# Shaping a nanobody against a DUF192 protein

The binder covers a largely hydrophobic surface of strands, with adjoining helices and loops, on a DUF192 domain-containing protein from Halobacteria. Nothing here has been made or tested: all structures and binding effects are predictions.

Target sequence: MKLQHKSKEGEKISLATDVEIANTFLKKAIGLMGKKDLPEGYALMFRFNKTKPRTIHMIGVRTALDVLWVEDGTVNAVKTLPPWTGIGREAADMVIELPPQTATAVMPGDQITVEE

Starting nanobody (VHH): DVQLVESGGGLVQPGGSLRLSCAASGRSFSDYNFGWFRQAPGKEREFVVAILSSGNTVDAVSLEGRFTISRDNAKNTVYLQINSLRPEDTAVYYCASTFDSGFGLLLEEEIFEYWGQGTLVTVSS

Predicted structure:
Amino acid sequence: MKLQHKSKEGEKISLATDVEIANTFLKKAIGLMGKKDLPEGYALMFRFNKTKPRTIHMIGVRTALDVLWVEDGTVNAVKTLPPWTGIGREAADMVIELPPQTATAVMPGDQITVEE
Amino acid sequence: DVQLVESGGGLVQPGGSLRLSCAASGRSFSDYNFGWFRQAPGKEREFVVAILSSGNTVDAVSLEGRFTISRDNAKNTVYLQINSLRPEDTAVYYCASTFDSGFGLLLEEEIFEYWGQGTLVTVSS
């Protein structure tokens, strides 16, 4: 499963090549990895049934993360959250967590797609 | 893989305190994050407080720090201390857990995979 970013000008960038959906039955895959560092090309995706303000806390997270708040496939916000002290809250029906500096080219209004 | 049973709910007076317990089954207790959610009559279930596998805690800003979560890994038990109780704290309180992924914690019920049956707290008016 791959995560793609498309700018308003139509440029495509791959953000991740190994996407896990956190609010599904993917618990087994995470358990097999244990508490290892996040591998390159990895993304953690949270899907929701409706758009609401979604808050993410970085307490207990040792590295910065790039975070996307997405609504109907469109990026509402992109932030790099610092370790431990980072907090972000934006409207979304999907939140995506990526290793730091993975989403540097992503801008609000850009499109996010998931491909096999 | 994890079963959760809450206890300790009941009727309390405004300004009082109450401690809820959440007994968890399973040998992987220390690898899980735990949270307390509550659902008042006629409202959606809302986040109250969480404790990470590390022992660090996160609380809902709107609750003014009146809710304190703790965990006892030796007893596989999570606690919620509720202080300065108000009538608006009347709700069913749920214990929930999810595996600690090492990513940031979202304060949404949808990310928690195991849930207890709930315990009722009533604050008299």

Numbering runs sequentially along each chain, not by an antibody scheme. The binder's CDR3 loop makes most of the contacts: F103 lies against target L38, Y42, L44, L65 and E97, and L106 against target F46, I56 and V95. CDR2 covers target I59 and W84. Each mutant is built from and compared with the current lead, initially this starting design. All substitutions are in the binder.

## 1. G102E/L106V

In terms of predicted binding, G102E/L106V is a step backward from the current lead. Binder G102 only grazes target V61, while L106 rests on target F46, I56 and V95. The mutant cannot be placed reliably, so its contacts are unknown. Valine may be too short for that hydrophobic patch, though the new charge could also matter.

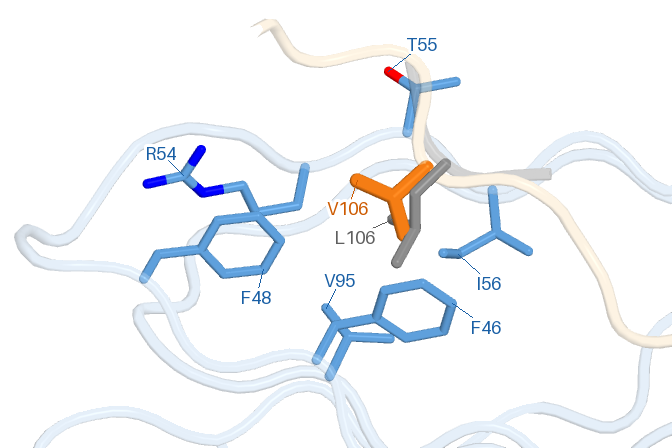
L106V, with the old side chain in gray, the new one in orange, and target residues including F46, I56 and V95 in blue. Throughout, dashed lines are the polar contacts of just the one model drawn; a bond that most other predictions lack is treated as absent in the text.

## 2. F103M/E109P

What F103M/E109P does, basically, is boost predicted binding. Binder M103 keeps the phenylalanine's partners, target L38, Y42, L44, L65 and E97, while position 109 makes no lasting contact before or after. Framework E44 gains a salt bridge to target K50. Flexible methionine may fit better, or proline may steady the loop; their effects cannot be separated. This mutant becomes the current lead.

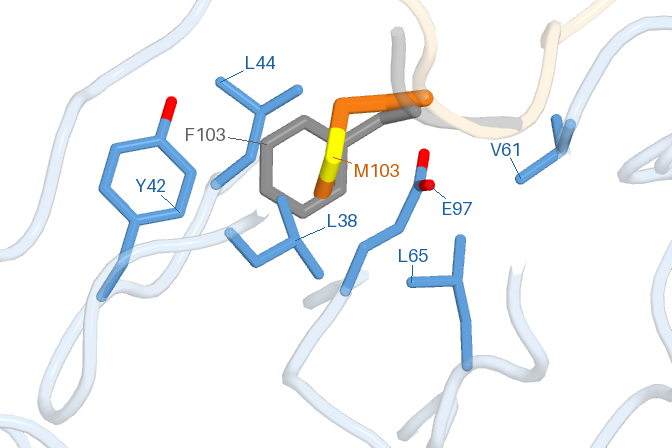
F103M among target L38, Y42, L44, L65 and E97.

## 3. L106Y/E110D

A quick pass on L106Y/E110D: it seems to hurt modelled binding. In the lead, binder L106 touches target F46, F48, I56 and V95, and binder E110 leans on that same F48. The mutant has no dependable placement. Tyrosine may crowd the patch, and the shorter aspartate may fall short of the ring.

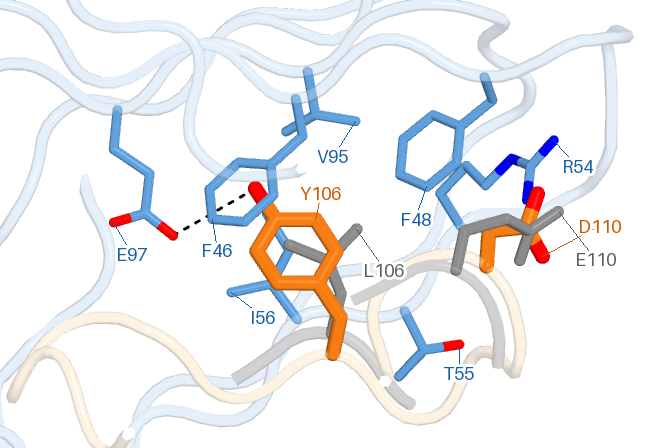
L106Y/E110D near target F46, F48, I56 and V95.

## 4. T57S/L106R

Mutant T57S/L106R is classed as strongly affinity-reducing in the prediction. Binder T57, in CDR2, merely brushes target I59, whereas L106 sits among hydrophobic side chains. No trustworthy complex emerges, but arginine is the likelier culprit, since burying a charge in nonpolar surroundings is costly.

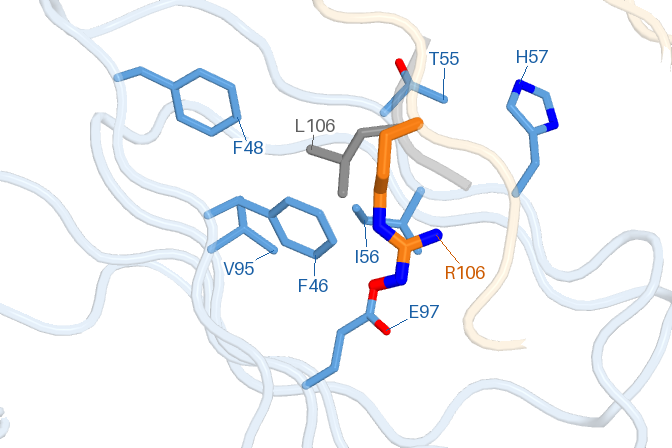
L106R near target F46, F48, I56 and V95.

## 5. G104S/L105D

The binder with G104S/L105D is predicted to underperform the current lead by a wide margin. Both original residues hydrogen-bond through their backbones, G104 to target E97 and L105 to the backbone of target H57. The new contacts are uncertain. Serine may disturb a conformation that glycine adopts easily, and aspartate may be unwelcome near the acidic target E97.

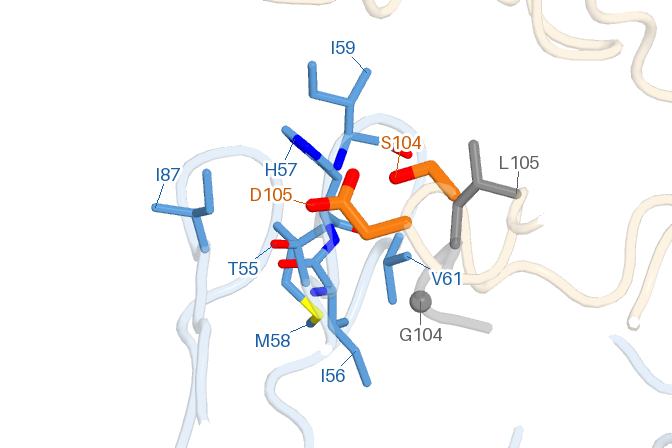
G104S/L105D, laid onto the earlier design's pose, near target I56, H57 and M58.

## 6. G102K/L106I

A note on G102K/L106I: it greatly improves predicted affinity for the target. Binder K102 lies against target M33, where glycine only skimmed target V61. Binder I106 retains target F46, F48, I56 and V95, while binder E108 stops packing against target R54. Lysine's long chain may add useful contact, or isoleucine's branching may suit the patch better at the same size. Both substitutions carry forward into the new lead.

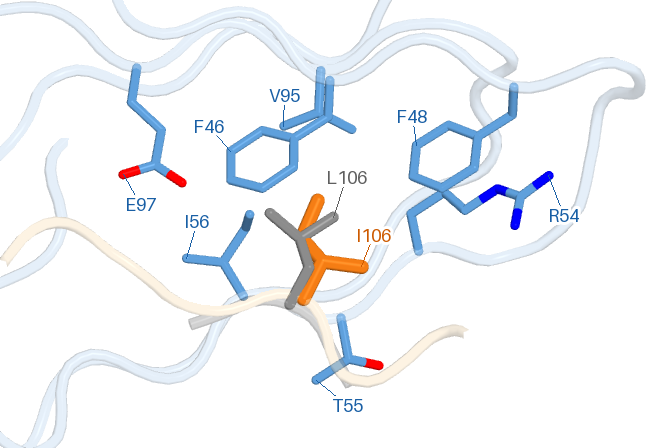
L106I among target F46, F48, I56 and V95.

## 7. F99N/S101F

In terms of computed binding, F99N/S101F is a long step backward. Binder F99 rests on target I30, but N99 finds no steady partner. Binder S101 lightly touches target A29, L32 and L44, whereas F101 presses against target A22, K28, I30 and L44. Binder E108 also regains its packing with target R54. Losing the hydrophobic side chain at 99 may outweigh these additions, or the new ring may fit awkwardly.

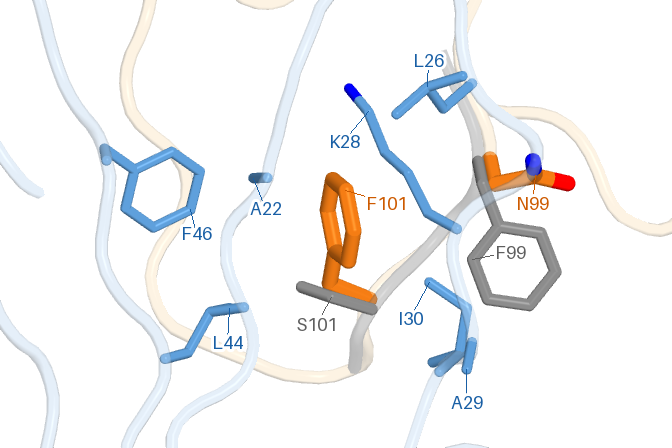
F99N/S101F near target A22, K28, I30 and L44.

## 8. F99E/G104A

What F99E/G104A does is sharply reduce predicted binding. In the lead, binder F99 contacts target I30, and the G104 backbone bonds to target E97. Where the mutant sits is unclear. Glutamate is a poor partner for isoleucine, and even alanine's methyl group may be too much at 104, so either change could be responsible.

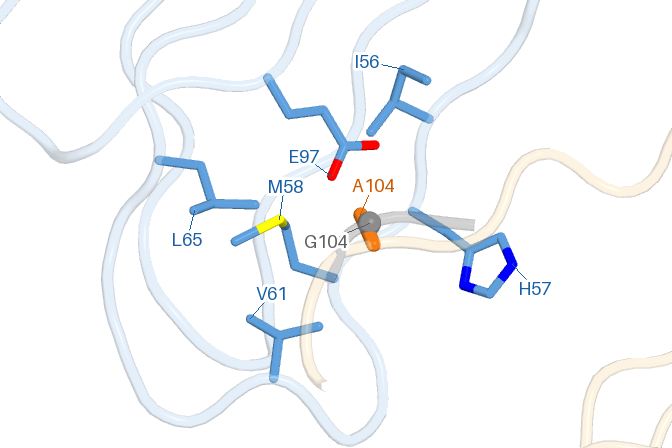
G104A near target H57, V61, L65 and E97.

## 9. F99I/E113Q

A quick pass on F99I/E113Q: it seems binding-neutral in the prediction, and the lead stays unchanged. Binder I99 keeps the contact with target I30 and adds target L26. Binder Q113 settles against target N23, where E113 only grazed target T24. This suggests that position 99 can do without an aromatic ring if it stays hydrophobic, although the two substitutions might offset each other.

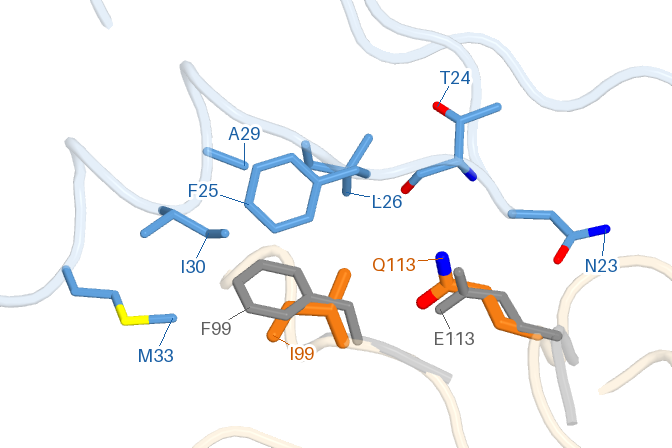
F99I/E113Q near target N23, T24, L26 and I30.

## 10. F99R/I106V

Mutant F99R/I106V is classed as markedly reducing predicted affinity. Binder R99 loses hold of target I30, and V106 keeps target F46 and I56 but gives up F48 and V95. Binder K102 also leaves target M33. In exchange, binder L107 gains packing and a backbone hydrogen bond with target T55, and binder E108 packs against target R54. These gains apparently cannot replace the lost hydrophobic contacts.

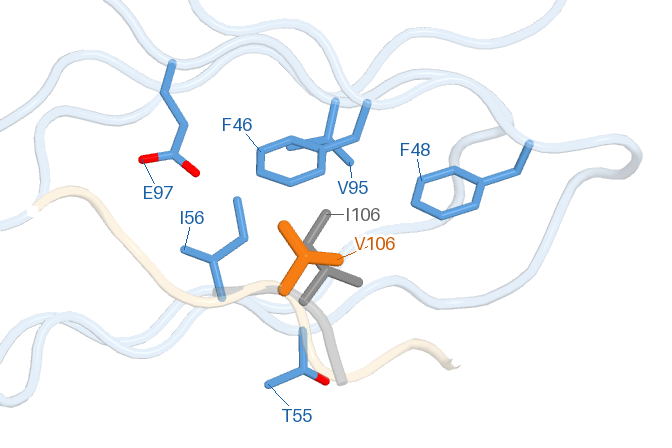
I106V near target F46, F48, I56 and V95.

## 11. K102R/G104R

The binder with K102R/G104R is expected to fall far short of the current lead. Binder K102 contacts target M33 and G104 bonds to target E97, but neither arginine can be located with confidence. One might imagine R104 pairing with that glutamate. However, the existing bond uses the backbone, and so large a side chain may simply displace the loop.

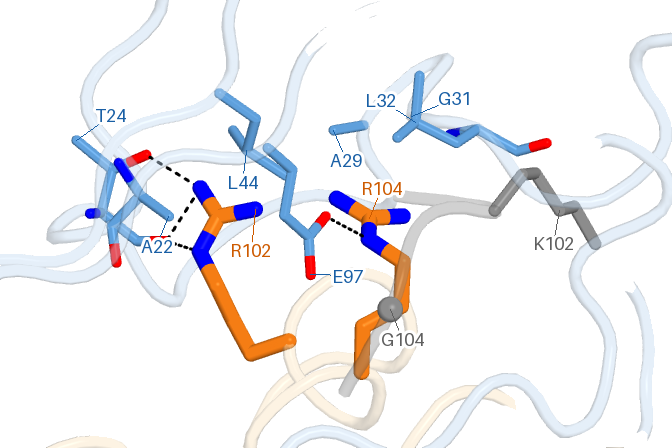
K102R/G104R near target G31, L32, L44 and E97.

## 12. K102R/E110R

A note on K102R/E110R: it greatly weakens computed affinity. The original contacts are binder K102 with target M33 and binder E110 with target F48; the mutant's are unresolved. Reversing the charge at 110 may be unfavorable near the target's basic K50, K52 and R54. Yet K102R appears in this loss and the previous one, so it cannot be assumed harmless.

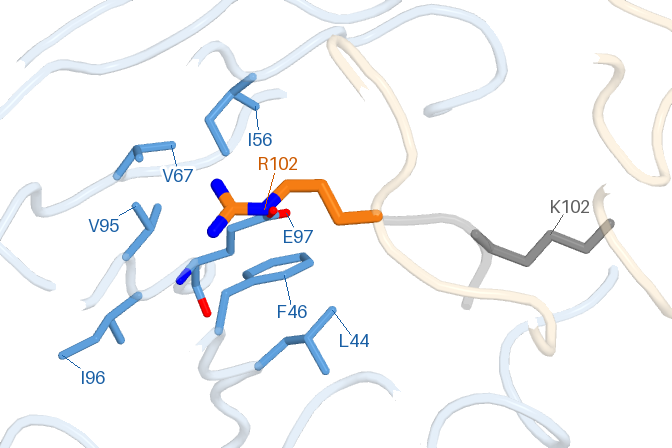
K102R, laid onto the earlier design's pose, near target L44, F46, V95 and E97.

## 13. L107Q/I111M

In terms of predicted binding, L107Q/I111M is a major step backward. Binder L107 lies against target H57, and binder I111 against target F46 and F48. With no reliable structure for the mutant, we can only suggest that polar glutamine or unbranched methionine covers these rings less well.

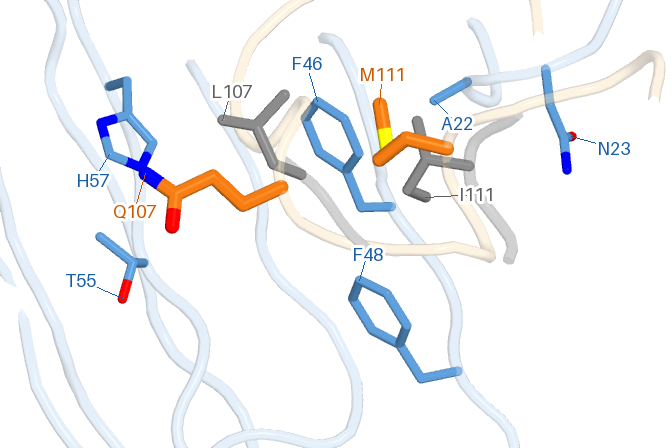
L107Q/I111M, laid onto the earlier design's pose, near target F46, F48 and H57.

## 14. L105R/I106F

What L105R/I106F does is cut modelled binding severely. Binder L105 pairs backbone to backbone with target H57, and I106 fills the patch around target F46 and I56. The mutant finds no convincing bound arrangement. Phenylalanine, like tyrosine earlier, may be too bulky at 106, though a charge at 105 could contribute as well.

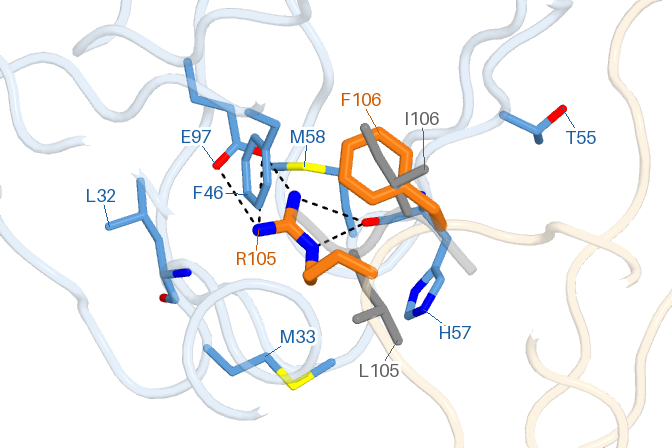
L105R/I106F near target F46, T55, H57 and E97.

## 15. L52F/S101L

A quick pass on L52F/S101L: it seems to help predicted binding. Binder F52 keeps leucine's contact with target I59, and nearby binder S54 gains target W84. Binder L101 replaces serine's glancing contacts with packing against target G31 and L44. Meanwhile, binder K102 loses target M33, and binder M103 loses target E97. Added hydrophobic surface at either substituted site may outweigh those losses, and both substitutions are kept.

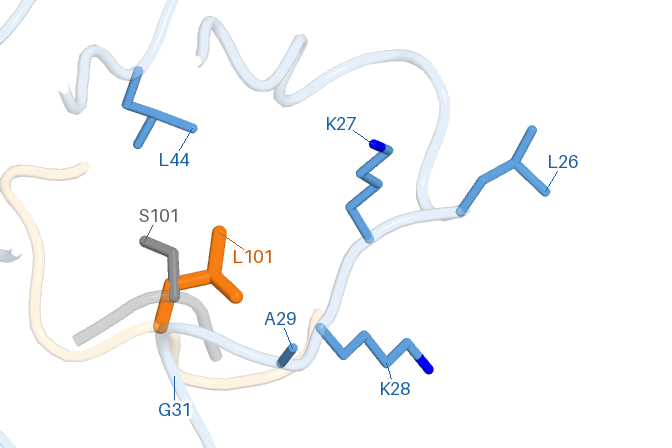
S101L near target A29, G31 and L44.

## The resulting design and what the target favors

The best design overall carries L52F/S101L/G102K/F103M/L106I/E109P. It is predicted to bind far better than the starting nanobody, and its interface is modelled with confidence.

Final sequence: DVQLVESGGGLVQPGGSLRLSCAASGRSFSDYNFGWFRQAPGKEREFVVAIFSSGNTVDAVSLEGRFTISRDNAKNTVYLQINSLRPEDTAVYYCASTFDLKMGLILEPEIFEYWGQGTLVTVSS

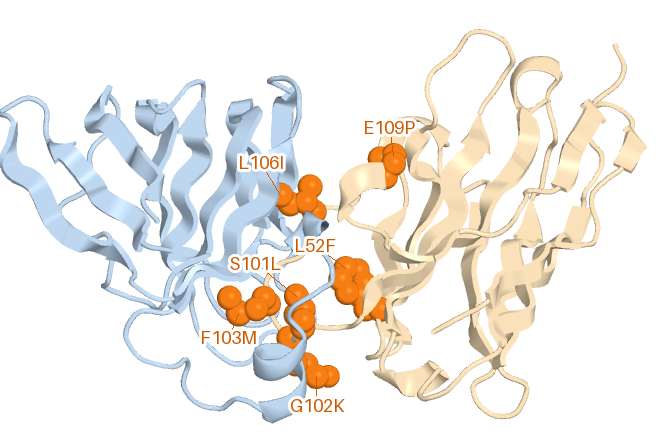
The whole final complex, with the target in pale blue, the binder in pale orange, and side chains that differ from the start as orange spheres.

Because substitutions always come in pairs, the preferences of single positions are inferences. The predictions favor a CDR3 with a hydrophobic center of moderately sized side chains: isoleucine at binder 106 against target F46, F48, I56 and V95, methionine at 103 against target L38, Y42, L44 and L65, and leucine at 101 against target G31 and L44. Binder 99, finally resting on target K28, G31 and L32, appears to need a hydrophobic residue such as phenylalanine or isoleucine.

They also favor keeping binder G104 and L105, whose backbones bond to target E97 and H57, and binder L107 and I111 over the target's rings. CDR2 covers target I59 and W84, with phenylalanine accepted at binder 52. Acidic binder residues complement the target's positive charges: E44 pairs with target K50, E108 with target K52 and R54, and E113 with target K28.

In the binder, the predictions argue against polar or charged residues at 99, any replacement tried for G104, charges at 105, and smaller, aromatic or charged residues at 106. Glutamate or arginine at 102, replacing E110, and L107Q/I111M also accompany weaker predicted binding.